Q: The target is a bacterial methylated-DNA--[protein]-cysteine S-methyltransferase: MKKYPPFYQKAWKACMTIPPGQTRSYKWLAARAGNPKAARAAAIAMKNNPFAPLVPCHRVIRSDGSLGGYSGPGGIKRKMRLLRKESQRKKSNQ

The starting nanobody, numbered sequentially along its chain, is: EVQLVESGGGLVQAGGSLGLSCSASGLSLGVYFTGWYRQAPGKQREFVARINGDGDTNYADTVKGRFTISRDNAKNTVYLQMNSLKPEDTAVYYCSSGFKGYKQYWGQGTLVTVSS

Structure prediction before any mutation:
């Protein structure tokens, strides 16, 4: 992680604090990374995330409630599937 | 099976207060944008309040300063505290959850009647 820009490192660390079954906005992520006006830079940091699934970038969405971008074929559909699965989990004996 | 269940509706005098709850099963309210809408008899359903995953809130102008939306992720429940109620607040209140641009989940509604 130390070979990347400090802002990316802070954004990825903040992203790691988002529990399964929750989402946060790119605006929130930028604020936690030390620059509350840098939501676009936070989005780029998520796009360039080399640590999935440890850094759970699928849990970051736009502040207006839209899913935002997800790179590659099947991107938005996979993001939605991951979020839906996390929303539905929690079996007490498993 | 996704289910949203509103509770806390009832009859209250003008100027009074009432707290509504929306409990969810089959989905986590922390994933989705969750909000309250209301529909008075003979009128269109209107937006009341919304809370996002960050905990940021938005309110309709007609309720701003009187109503407070909150969420408890551990209980998977969203609340609407309604203060300084007016007869114009009489409506069926619905909980809704979903992402912008996608199909929303809805509860059955809970009736709030504010008498003068």
């Amino acid at each position: 992680m130390k070979k990347y820009p400090p802002f990316y490192q802070k954004a990825w660390k903040a992203c790691m604090t988002i529990p399964p079954g929750q989402t946060r906005s790119y605006k929130w992520l930028a604020a936690r990374a030390g620059n509350p006006k840098a939501a676009r830079a936070a989005a780029i940091a998520m796009k360039n995330n080399p640590f999935a699934p440890l850094v759970p970038c699928h849990r970051v969405i736009r502040s207006d409630g839209s899913l935002g971008g997800y790179s590659g074929p099947g991107g938005i559909k996979r993001k939605m599937r991951l979020l839906r699965k996390e929303s539905q989990r929690k079996k007490s004996n498993q | 099976e996704v289910q949203l269940v509103e509770s806390g509706g009832g009859l209250v005098q003008a100027g009074g207060s009432l707290g509504l709850s929306c409990s969810a099963s089959g989905l986590s309210l922390g994933v989705y944008f969750t909000g309250w809408y209301r529909q008075a008899p003979g009128k269109q359903r209107e937006f009341v309040a919304r809370i996002n995953g960050d905990g940021d809130t938005n309110y309709a102008d007609t309720v701003k300063g009187r109503f407070t939306i909150s969420r408890d992720n551990a209980k998977n429940t969203v609340y609407l505290q309604m203060n300084s109620l007016k007869p114009e607040d009489t409506a069926v209140y619905y909980c809704s959850s979903g992402f912008k641009g996608y199909k929303q989940y809805w509860g059955q509604g809970t009736l709030v009647t504010v008498s003068s």

A: Every structure and binding outcome here is a computational prediction, not a measurement.

Q: Does F99Y, in the binder's CDR3, push affinity up or down?

A: Down, by prediction. F99 rests against the target's I61, L67, M80 and L83, while tyrosine keeps only I61 and L67. Its hydroxyl probably suits this greasy patch poorly.

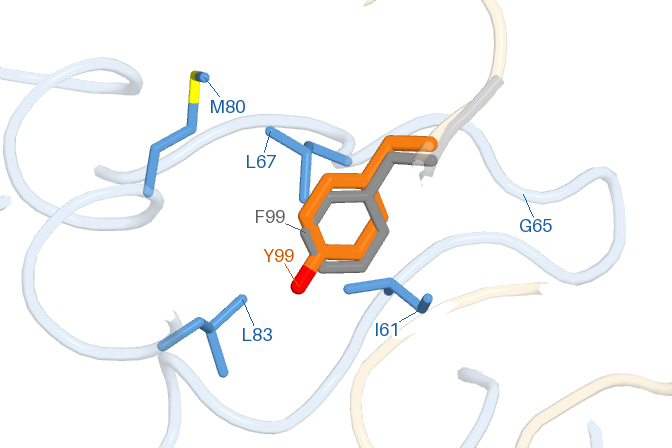
F99Y near target I61, L67, M80 and L83, with the old side chain gray, the new one orange and target residues blue. Throughout, dashed lines are the polar contacts of just the one model drawn; some don't hold up in repeat predictions, and the text doesn't count them.

Q: Is D54P, in CDR2, worth synthesizing for tighter binding?

A: No, it is expected to bind far worse, with no reliable placement on the target. D54 lies against target R24, S25 and W28 and hydrogen-bonds to S25, including its backbone. Proline's side chain cannot make those bonds.

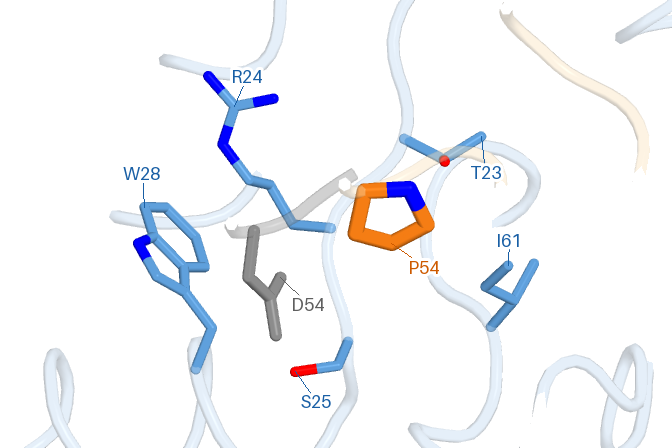
D54P beside target R24, S25 and W28.

Q: Does G53Y, next door, disrupt association?

A: Yes, severely, in the prediction, and no convincing complex forms. G53 hydrogen-bonds through its backbone to target R24, an approach that may leave little room for a ring.

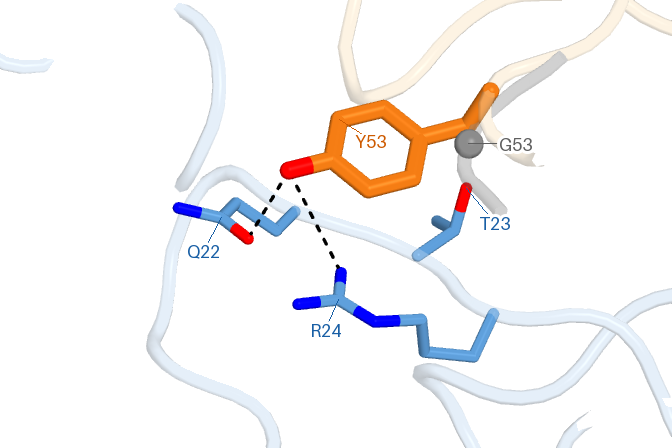
G53Y with target Q22, T23 and R24.

Q: Which way does G53R move affinity?

A: Far down, as modelled, again without a trustworthy pose. Arginine is flexible but still large, and its positive charge would sit near the target's R24.

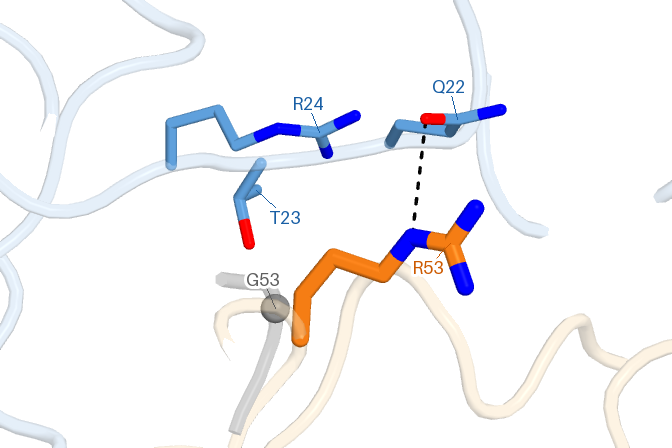
G53R near target T23 and R24.

Q: Is K100R, in CDR3, worth making?

A: Probably not; predicted binding is about the same. Like lysine, arginine forms a salt bridge with target D64, shares a backbone hydrogen bond with G65 and lies along D64 to S66. Either positive side chain seems to serve.

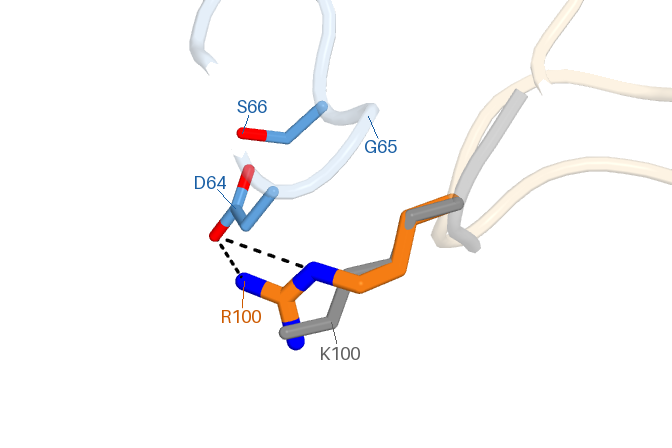
K100R alongside target D64, G65 and S66.

Q: Do S28H and G30L together, in CDR1, disrupt association?

A: Yes, it is predicted to weaken. H28 still touches target S87 but loses serine's hydrogen bond to the backbone of target G21, and binder V31 loses its backbone bond there too. L30 adds contact with target Q22, and binder Y32 with S87, apparently without compensating. Neither change can be blamed alone.

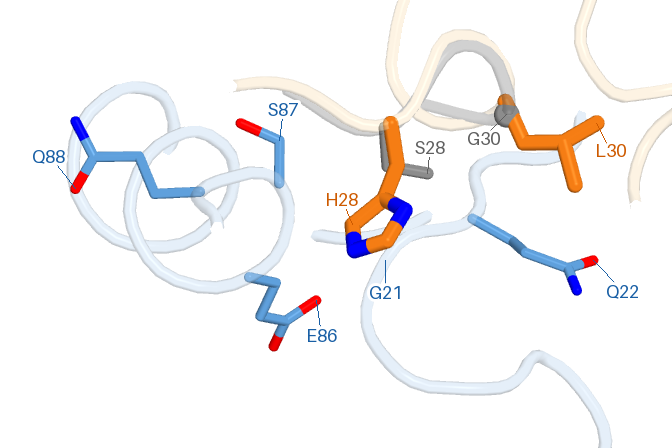
S28H and G30L with target G21, Q22 and S87.

Q: What is your view of D54T: affinity up or down?

A: Sharply down, by prediction, with no dependable pose. Threonine can hydrogen-bond, but it is branched and neutral, so it probably cannot reproduce aspartate's hold on target S25 beside the positive R24.

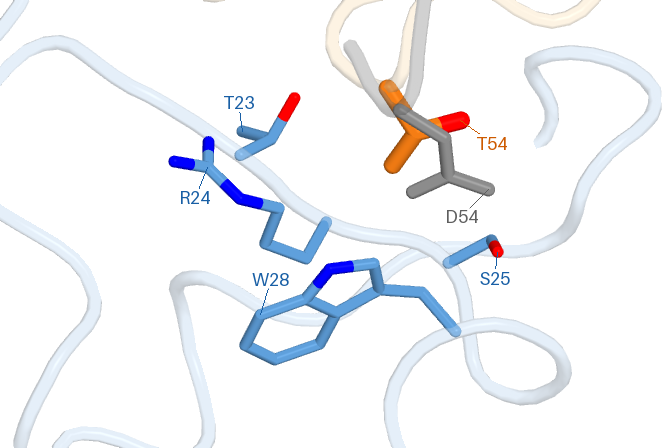
D54T next to target R24, S25 and W28.

Q: Would G53N be worth synthesizing?

A: No, it is predicted to bind worse. Asparagine keeps the backbone bond to target R24, hydrogen-bonds to T23 and touches I61. But binder V31, while gaining target Q22, loses L83 and its backbone bond to G21, and binder F33 leaves target I61. Fitting even a modest side chain here seems to displace CDR1.

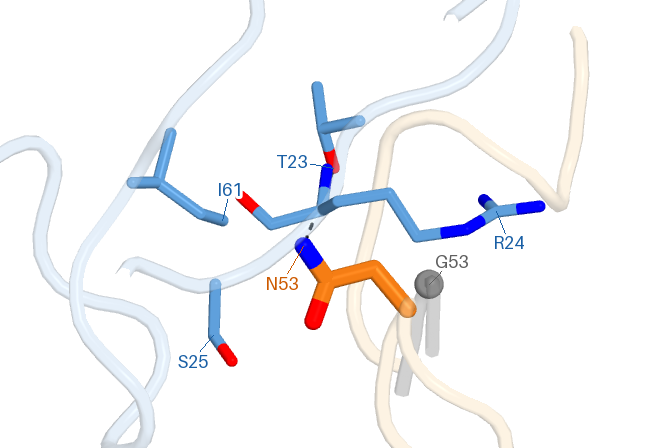
G53N among target T23, R24 and I61.

Q: Does combining S28I with K100E disrupt association?

A: Yes, the computed association is weaker. I28 stays against target G21 and S87 but has no hydroxyl to bond with G21. E100 keeps the backbone bond to target G65 but loses the salt bridge, since it shares D64's charge. Either loss could matter, despite binder Y32 gaining contact with target S87.

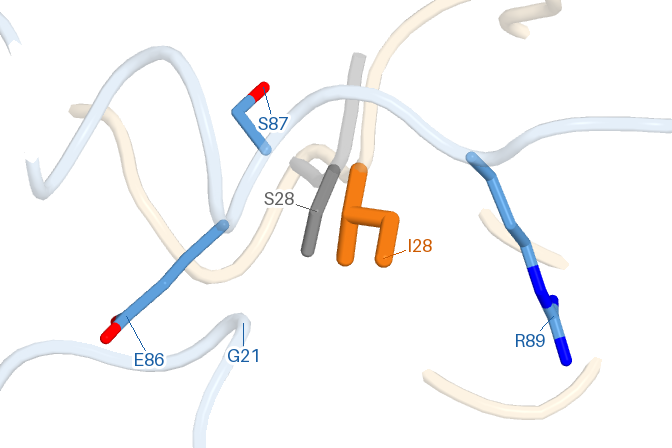
S28I near target G21 and S87.

Q: Does F99D raise or lower affinity?

A: It lowers predicted affinity greatly, leaving no credible complex. Burying a charge against the target's I61, L67, M80 and L83 is probably costly.

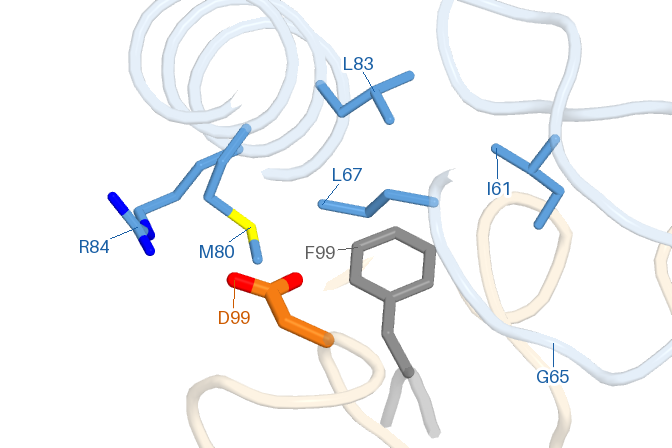
F99D, laid onto the earlier design's pose, near target I61, L67, M80 and L83.

Q: Is a design with L27M and V31I, both in CDR1, worth making?

A: Yes, it is predicted to bind better and becomes the incumbent. Binder position 27 only grazes target S87 either way. I31 gives up valine's backbone bond to target G21 but keeps the one to T23, and extends its packing from G21, L83 and S87 to Q22, T23 and E86. That fuller fit is the likelier cause, though neither change is tested alone.

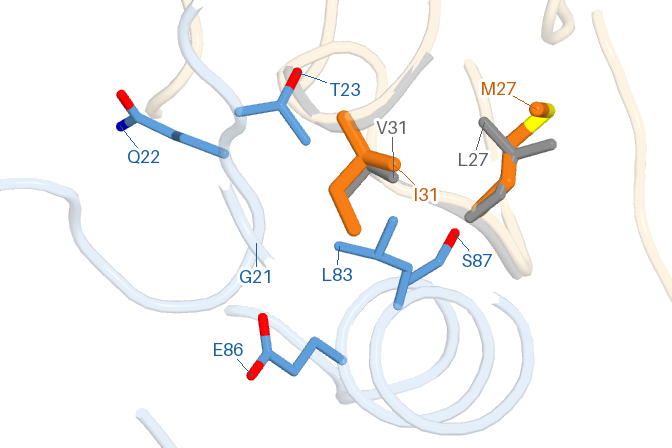
V31I and L27M with target G21, Q22, T23, L83, E86 and S87.

Q: Does D54I disrupt the new incumbent's association?

A: Yes, severely, by prediction, and its placement becomes uncertain. Isoleucine offers a greasy surface to target W28 but no side-chain hydrogen bond to S25. As with proline and threonine, losing the carboxylate is the likely trouble.

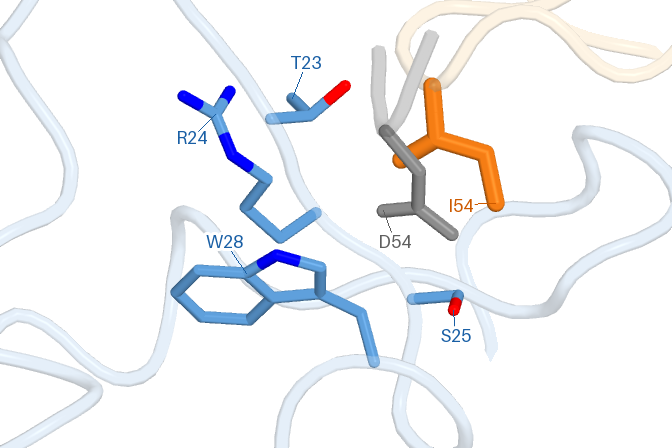
D54I beside target R24, S25 and W28.

Q: Does F33H, in CDR1, send affinity up or down?

A: Neither, the prediction suggests, so the incumbent stays. F33 touches target I61, S63, D64 and G65, whereas histidine touches only G65. The phenyl ring's contacts apparently add little overall.

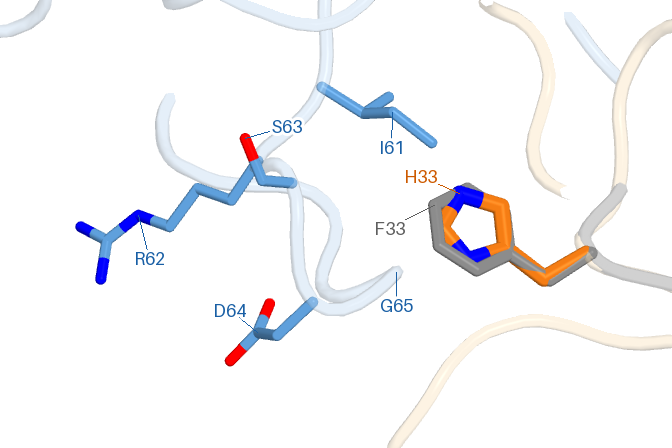
F33H facing target I61, S63, D64 and G65.

Q: Is I31P worth synthesizing?

A: No, it is expected to bind worse. Proline keeps the backbone bond to target T23 but packs only against G21 and S87, giving up Q22, T23, L83 and E86. Binder S28 also loses its hold on target G21, suggesting that the rigid ring reshapes the loop.

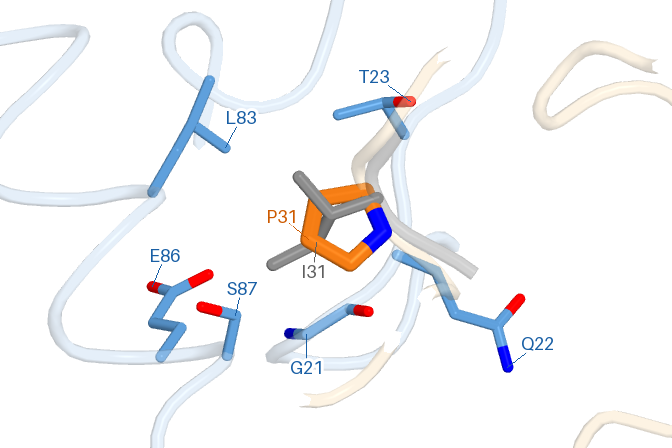
I31P among target G21, T23, L83 and S87.

Q: Does F99L disrupt association?

A: No, predicted association improves, and this becomes the incumbent. Of phenylalanine's partners, target I61, L67, M80 and L83, leucine retains only M80, so the contacts do not explain the gain. It does keep the position nonpolar, unlike tyrosine's hydroxyl or aspartate's charge.

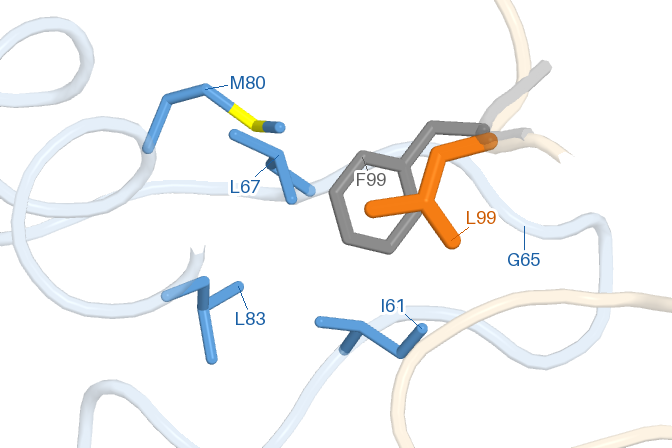
F99L near target I61, L67, M80 and L83.

Q: And does F33V push affinity up or down?

A: Up, as computed, so it is carried forward. Valine only brushes target D64 and G65, but binder N52 now hydrogen-bonds to the backbone of target S63, and binder L99 reaches target G65. Removing the ring may let these neighbors settle closer, which histidine, itself a ring, might not allow.

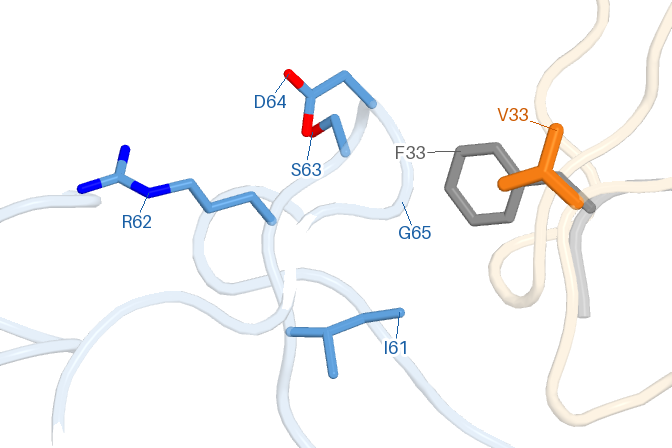
F33V with target S63, D64 and G65.

Q: Is Y32K with V33T, in CDR1, worth making?

A: No, predicted binding is far worse, with no reliable pose. Y32 leans on target S87 and hydrogen-bonds to it, while V33 lightly touches target D64 and G65. Lysine replaces the ring with a charge and threonine adds polarity, but their effects cannot be separated.

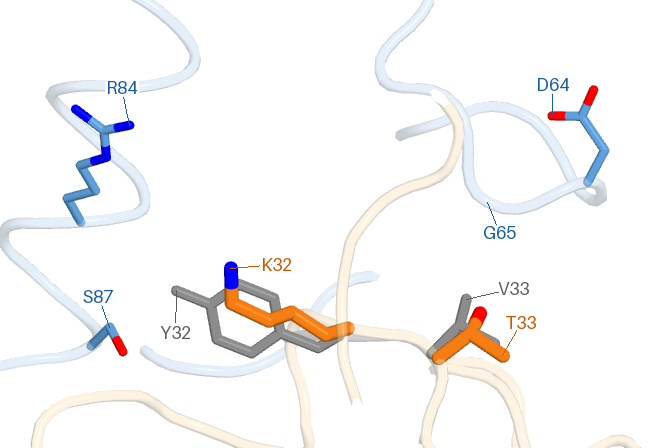
Y32K and V33T near target D64, G65, R84 and S87.

Q: Which design comes out best overall?

A: The one carrying L27M, V31I, F33V and F99L, which has a confidently modelled interface and is predicted to bind far better than the start: EVQLVESGGGLVQAGGSLGLSCSASGMSLGIYVTGWYRQAPGKQREFVARINGDGDTNYADTVKGRFTISRDNAKNTVYLQMNSLKPEDTAVYYCSSGLKGYKQYWGQGTLVTVSS

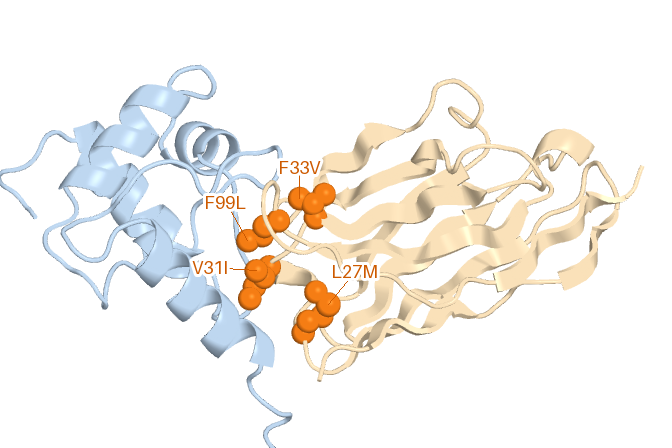
The final complex, with the target pale blue, the binder pale orange and side chains that differ from the start as orange spheres.

Q: What does this target want from a binder?

A: In CDR2, the predictions favor glycine at 53, close to target R24, and aspartate at 54, bonded to target S25. Every replacement tried at either position fares worse.

In CDR1, they favor isoleucine at 31, between the target's G21 to T23 loop and the helix bearing L83 and S87, and a small valine at 33. The best design also keeps S28, G30 and Y32, which hydrogen-bond to target G21, T23 and S87 respectively, though these are only changed in pairs.

In CDR3, they favor nonpolar leucine at 99, which ends up beside binder Y102 against target L67 and M80, and lysine or arginine at 100, facing target D64.

They argue against adding a side chain at binder position 53, losing the carboxylate at 54, proline at 31, and a hydroxyl or negative charge at 99.